# Mutating a minibinder against a Glomeraceae SAM domain-containing protein

The target was a SAM domain-containing protein from Glomeraceae, possibly just one domain of it.

Target sequence: MSEIIHYDTEELISYLRVHDDLQQLIEEDFDIIRKERITGRSFLKLTEEKLRSYGMKGGPASDLADFVESLREKLGINSR

Starting binder: NQQQQQELIEIILAIFRILLKILRSLDETIEERNKGKKEESEEDRILRKIIRKKMKKIYDMMEELAAAAAAA

Predicted structure:
């Protein structure tokens, strides 16, 4: 878990690919993560609004935001 | 002792990171083999699913080990 904040962008993407609740994500969604240079650290700060502002479709953006929220709860990080 | 246990945990985590790199490389090799094809072969699809399941299990084990180390 603390390992995640040290992930570079490709490590983050590999981590995301293996989660069943993110199976609907396609390469276009991961390309947005690359384009915005999202790392493990910045991933934990993402919101649905930010993801949509980067051009991500609402479905994947909502799924990723839910995943971030669940991950933050697991790590004991404050929401907001 | 406590210090010896902590050193062992770090070694195990390092081994897991190596295994993840190997599995990721294999998954990428399979993806490259299917590049330009209309559909990925059924065998390759199943193999990639197995690889990603193994990676997920390793990520879960790393999380559990790191949490146990922090609690100690």
């Amino acid at each position: 878990m603390s390992e995640i904040i040290h992930y570079d962008t490709e490590e983050l993407i590999s981590y995301l690919r293996v989660h069943d609740d993110l199976q609907q994500l396609i390469e276009e969604d991961f390309d947005i993560i690359r384009k915005e240079r999202i790392t493990g650290r910045s991933f934990l700060k993402l919101t649905e609004e930010k993801l949509r502002s980067y051009g991500m479709k609402g479905g994947p953006a909502s799924d990723l935001a839910d995943f971030v929220e669940s991950l933050r709860e697991k790590l004991g990080i404050n929401s907001r | 002792n406590q210090q010896q246990q902590q050193e062992l945990i770090e070694i195990i985590l390092a081994i897991f990171r190596i295994l993840l790199k190997i599995l990721r490389s294999l998954d990428e090799t399979i993806e490259e083999r299917n590049k330009g094809k209309k559909e990925e072969s059924e065998e390759d699809r199943i193999l990639r699913k197995i690889i990603r399941k193994k990676m997920k299990k390793i990520y879960d084990m790393m999380e559990e080990l790191a949490a146990a180390a922090a609690a100690a």

All structures, and every verdict on whether a mutation helped binding, were computed rather than measured.

## R17Y and R24Q

In the binder's first helix, R17 formed a salt bridge with target E3, and R24 hydrogen-bonded to target S14. Mutating both left predicted binding about the same, so the starting binder remained the working design. In a shifted pose, Q24 kept the S14 bond, Y17 bonded to target E11, and binder K21 and E63 paired with target E11 and K74, respectively. These gains may have offset the lost bridge.

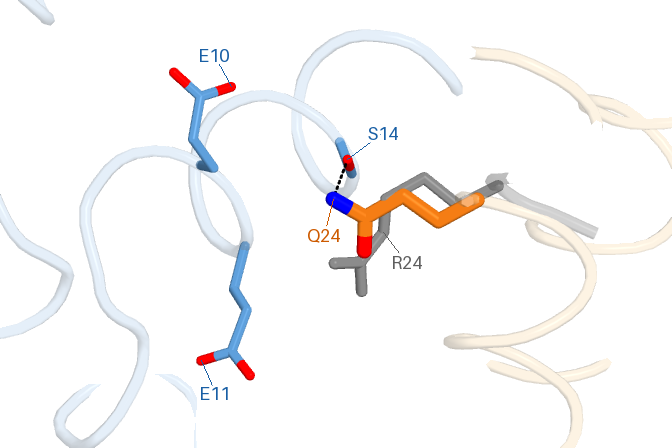
R24Q, with the old side chain gray, the new one orange, and target E10, E11 and S14 blue. The close-ups each come from a single predicted structure, whose polar contacts are dashed; the description keeps to bonds found in a majority of the models.

## R17A, K56R, Y59L and E63D

Besides R17, this variant changed three second-helix residues: K56 lay against target V18 and H19, Y59 against target Y7, Y15 and V18, and E63 against target M1. It was a far poorer predicted binder and was dropped. No reliable pose emerged, perhaps because a salt bridge and an aromatic ring were removed together.

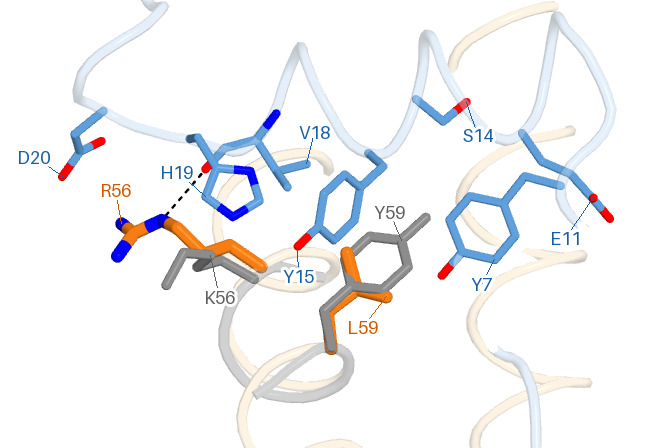
Y59L and K56R beside target Y7, Y15, V18 and H19.

## R17N, R52Q, M55I and M62F

Binder R17 and M62 contacted target E3, while R52 and M55 rested on target V18. By the model, this variant was much less likely to bind, and it was discarded. Its placement was uncertain, so contacts could not single out a cause.

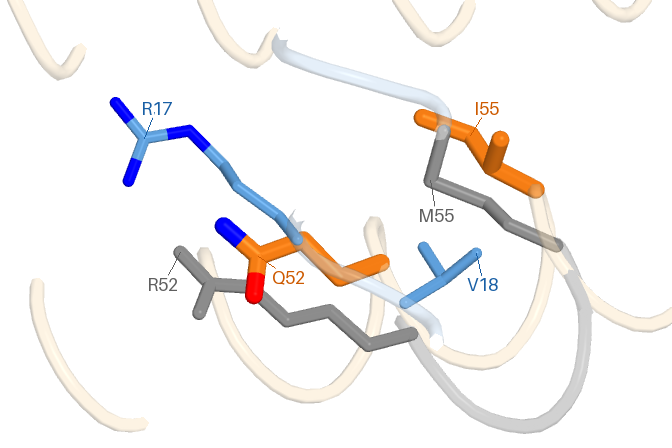
R52Q and M55I near target R17 and V18.

## K56V and E63L

Two charged binder residues became hydrophobic: K56, which touched target V18 and H19, and E63, which touched target M1. The pair was computed to be unfavorable and was not kept. There was no dependable pose, but the result suggested that hydrophobicity alone could not replace these long, charged side chains.

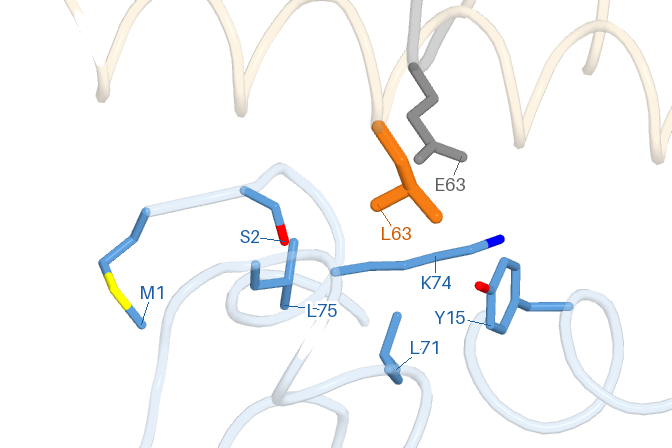
E63L with target M1, S2, Y15 and K74.

## R52I and Y59W

Binder R52 lay on target V18, near the like charge of target R17, and Y59 met target Y7, Y15 and V18. Replacing them gave a poorer predicted binder, which was set aside. The complex could not be modelled with confidence. Tryptophan's bulk may have outweighed any relief of charge repulsion.

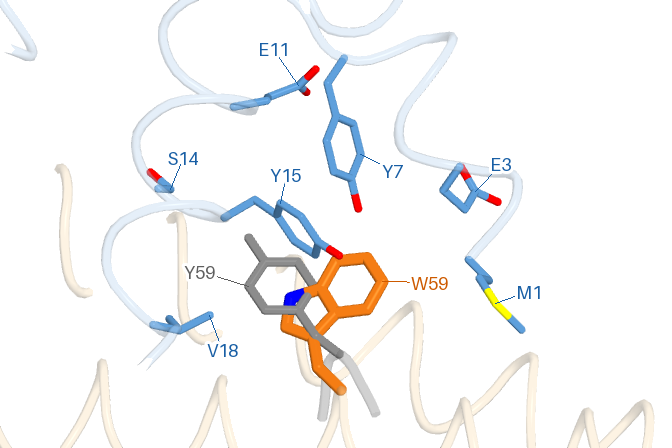
Y59W among target Y7, Y15 and V18.

## R24L and E63M

Nonpolar residues replaced binder R24, hydrogen-bonded to target S14, and E63, beside target M1. The model rated this variant less likely to bind, leaving the working design unchanged. Leucine's side chain cannot hydrogen-bond, which may have mattered, but no trustworthy pose was available to check.

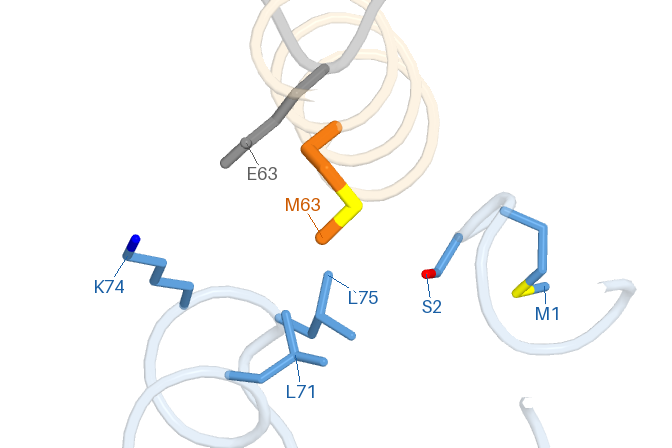
E63M near target M1, S2, K74 and L75.

## E28N and Y59F

Binder E28, in the first helix, had no consistent partner, while Y59 sat against target Y7, Y15 and V18. This variant was a better predicted binder and became the working design.

F59 kept those neighbors and added target S14, while N28 remained unengaged. Binder R17 traded target E3 for E11 and the H6 backbone, and the R24 bond to target S14 and M55 contact with target V18 disappeared. A ring without a hydroxyl may have suited this largely nonpolar patch, though removing a negative charge could also have helped.

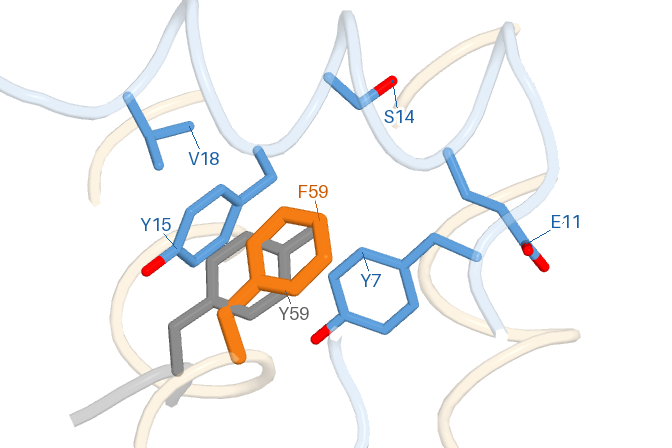
Y59F with target Y7, S14, Y15 and V18.

## M55N and F59L

Binder M55 now touched target S14, at the edge of the patch covered by F59. Mutating both was computed to be strongly unfavorable, and neither change was kept. No convincing pose remained. As in the earlier L59 variant, leucine probably lacked the ring's broad surface, although polar N55 may have contributed.

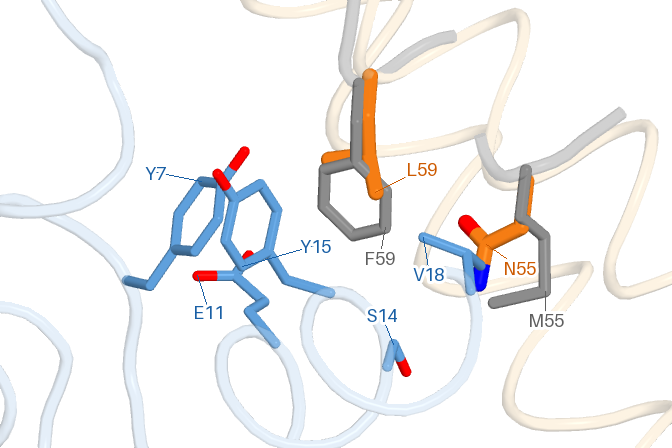
F59L and M55N beside target Y7, S14, Y15 and V18.

## A66S and A67Q

Late in the binder's second helix, A66 touched target E3 and A67 made no lasting contact. The variant was more likely to bind, by the model, and both mutations were carried forward. S66 stayed against E3 and added a hydrogen bond to the backbone of target M1. That bond was a plausible reason, since Q67 found no partner.

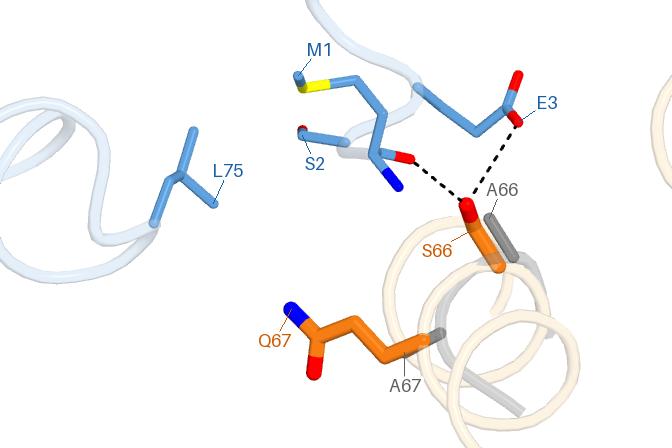
A66S and A67Q near target M1, S2 and E3.

## E31V, K35R, M62R and A68L

Binder E31 sat near the like charge of target E27, and M62 only grazed target E3 and Y7. Loop residue K35 and second-helix A68 had no regular contacts. The combination was computed to be favorable and became the working design.

V31 rested against target E27, R62 bridged to target E3 and E11, and R35 paired with target D31, despite nearby target R34. L68 stayed free. Binder D27 and N28 engaged target R17, while binder L13 and R17 lost contacts. Better charge matching with the target's acidic residues likely helped, though no mutation was isolated.

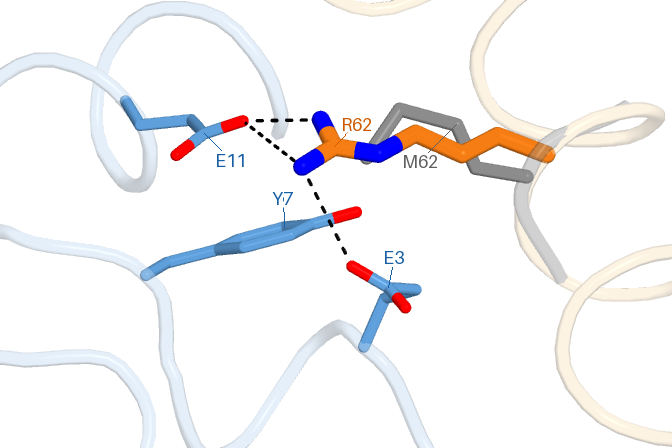
M62R with target E3, Y7 and E11.

## S41P

Binder S41 lay in the loop, away from the target. Proline was computed to be neutral and was not adopted. It made no contact either, suggesting that this position tolerated a stiffer backbone.

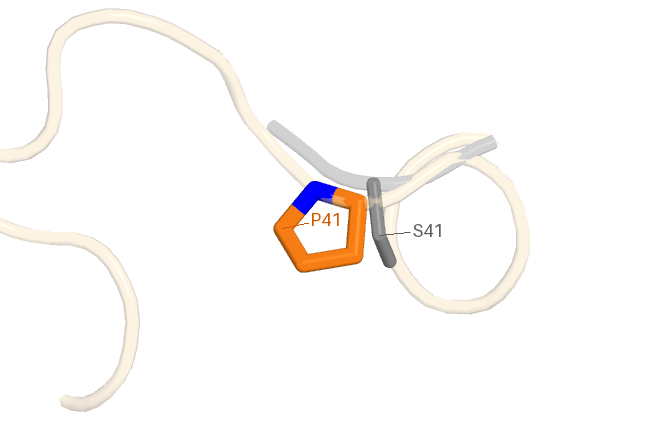
S41P, with no target residue close enough to draw.

## I12A

In the binder's first helix, I12 had no persistent target contact. Trimming it to alanine made little difference to predicted binding, and I12 was retained. A12 was likewise unengaged, consistent with a position outside the interface.

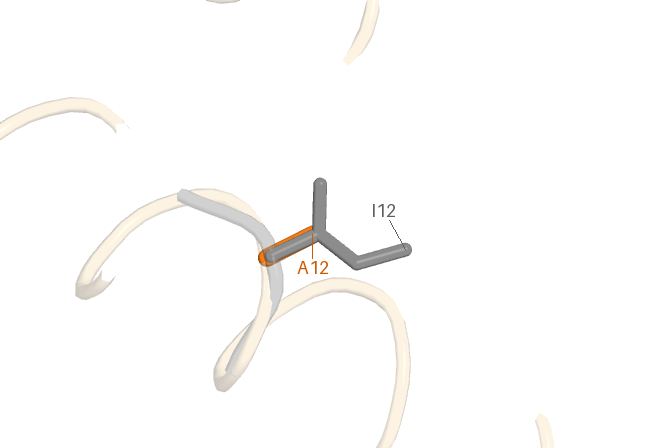
I12A, with no target residue within drawing range.

## I22P

Binder I22, also in the first helix, lacked a regular target partner. The proline variant was a better predicted binder and became the working design. P22 made no contact itself, but binder L13 and R17 regained target E3, R24 reached target E11, and S66 left E3. Proline usually disrupts helices and might have adjusted this one's shape, but the contacts did not establish a mechanism.

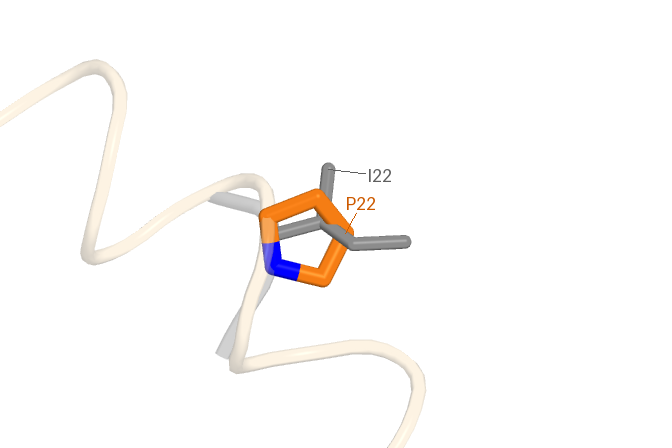
I22P, with no target residue near enough to show.

## R35L and E63D

Binder R35 formed a salt bridge with target D31. E63 now hydrogen-bonded to target S2 and the backbone of E3 and I4. This variant was far less likely to bind, by the model, and was rejected. L35 merely brushed target E27, and D63 made only glancing contacts. Aspartate, one carbon shorter, probably could not reach the same partners, and the loop's salt bridge was lost too.

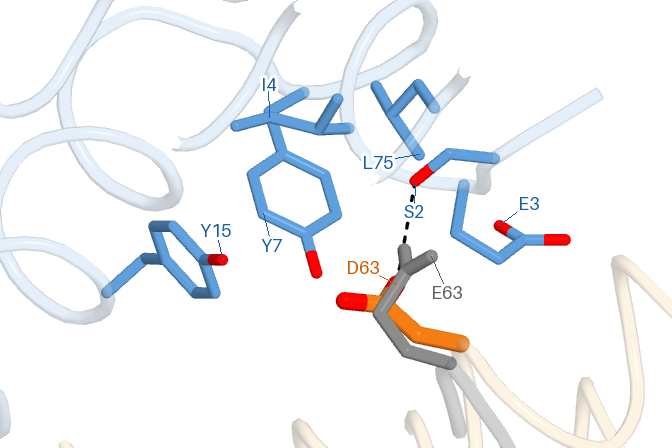
E63D beside target S2, E3 and I4.

## F59V and E63Q

Binder F59 covered target Y7, E11, S14, Y15 and V18, while E63 held the target's N-terminal segment. Changing both produced a much poorer predicted binder, so the working design stood. V59 reached only target Y15, and Q63 lost the hydrogen bonds. Valine was probably too small, and a neutral amide may have suited backbone NH groups less than a carboxylate did.

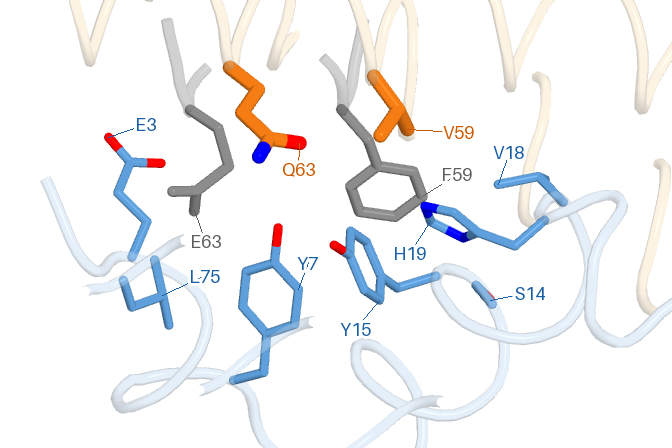
F59V and E63Q with target E3, Y7, Y15 and V18.

## L13K, F16L, R24M and A72L

Binder L13 touched target E3, and R24 lay against target E11 and bonded to S14. F16 and terminal A72 had no stable target contacts. Predicted binding was essentially unchanged, and the mutations were not kept. K13 formed a salt bridge with target E3, and M24 lay along target E10, E11 and S14. These gains may have balanced the lost S14 bond and reduced packing by binder M55 and K56.

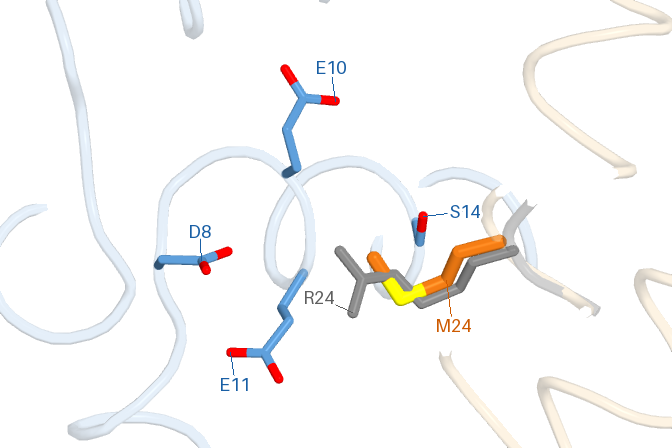
R24M near target E10, E11 and S14.

## L13H and V31T

Polar residues replaced binder L13 and V31, which rested on target E3 and E27, respectively. The pair was computed to be highly unfavorable and was dropped. H13 hydrogen-bonded to E3 and T31 still touched E27, but binder R17, K56 and F59 lost target E3, H19 and E11, respectively. These modest shifts did not clearly explain so large a decline.

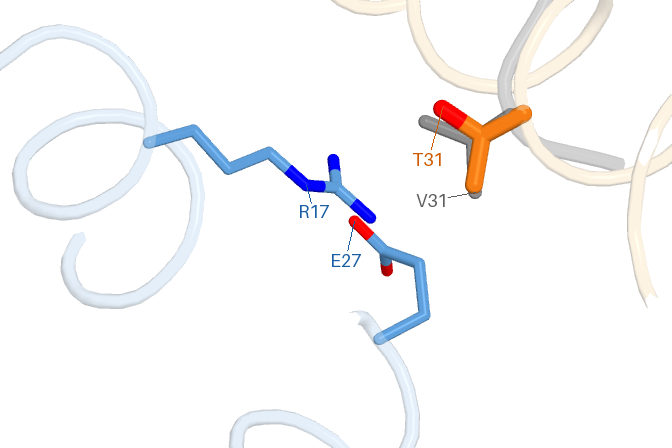
V31T beside target R17 and E27.

## The resulting design

The best design carried I22P, E28N, E31V, K35R, Y59F, M62R, A66S, A67Q and A68L, and was a far better predicted binder than the start.

Its sequence: NQQQQQELIEIILAIFRILLKPLRSLDNTIVERNRGKKEESEEDRILRKIIRKKMKKIFDMREELSQLAAAA

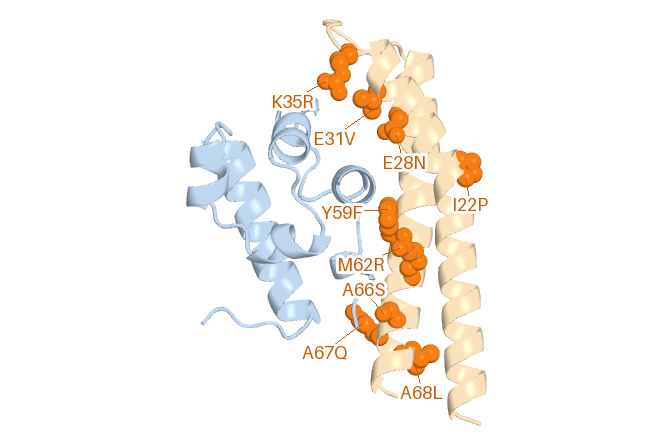
The whole complex, with the target pale blue, the binder pale orange, and side chains that differ from the start as orange spheres.

## What this target wants from a binder

The predictions favored phenylalanine at binder position 59, against target Y7, Y15 and V18, with the long side chains of binder R52, M55 and K56 also surrounding V18. At the target's N-terminus, they favored hydrogen bonds from glutamate at 63 and serine at 66.

Acidic target residues were best met by arginines: binder R17 and R62 at E3, R62 at E11, and R35 at D31. Uncharged V31 suited the spot beside target E27, while binder D27 and N28 engaged target R17.

The predictions argued against aliphatic residues or tryptophan at 59, any tested replacement of E63, and the combination of H13 and T31. Those mutations always came with others, so their individual effects remained inferences.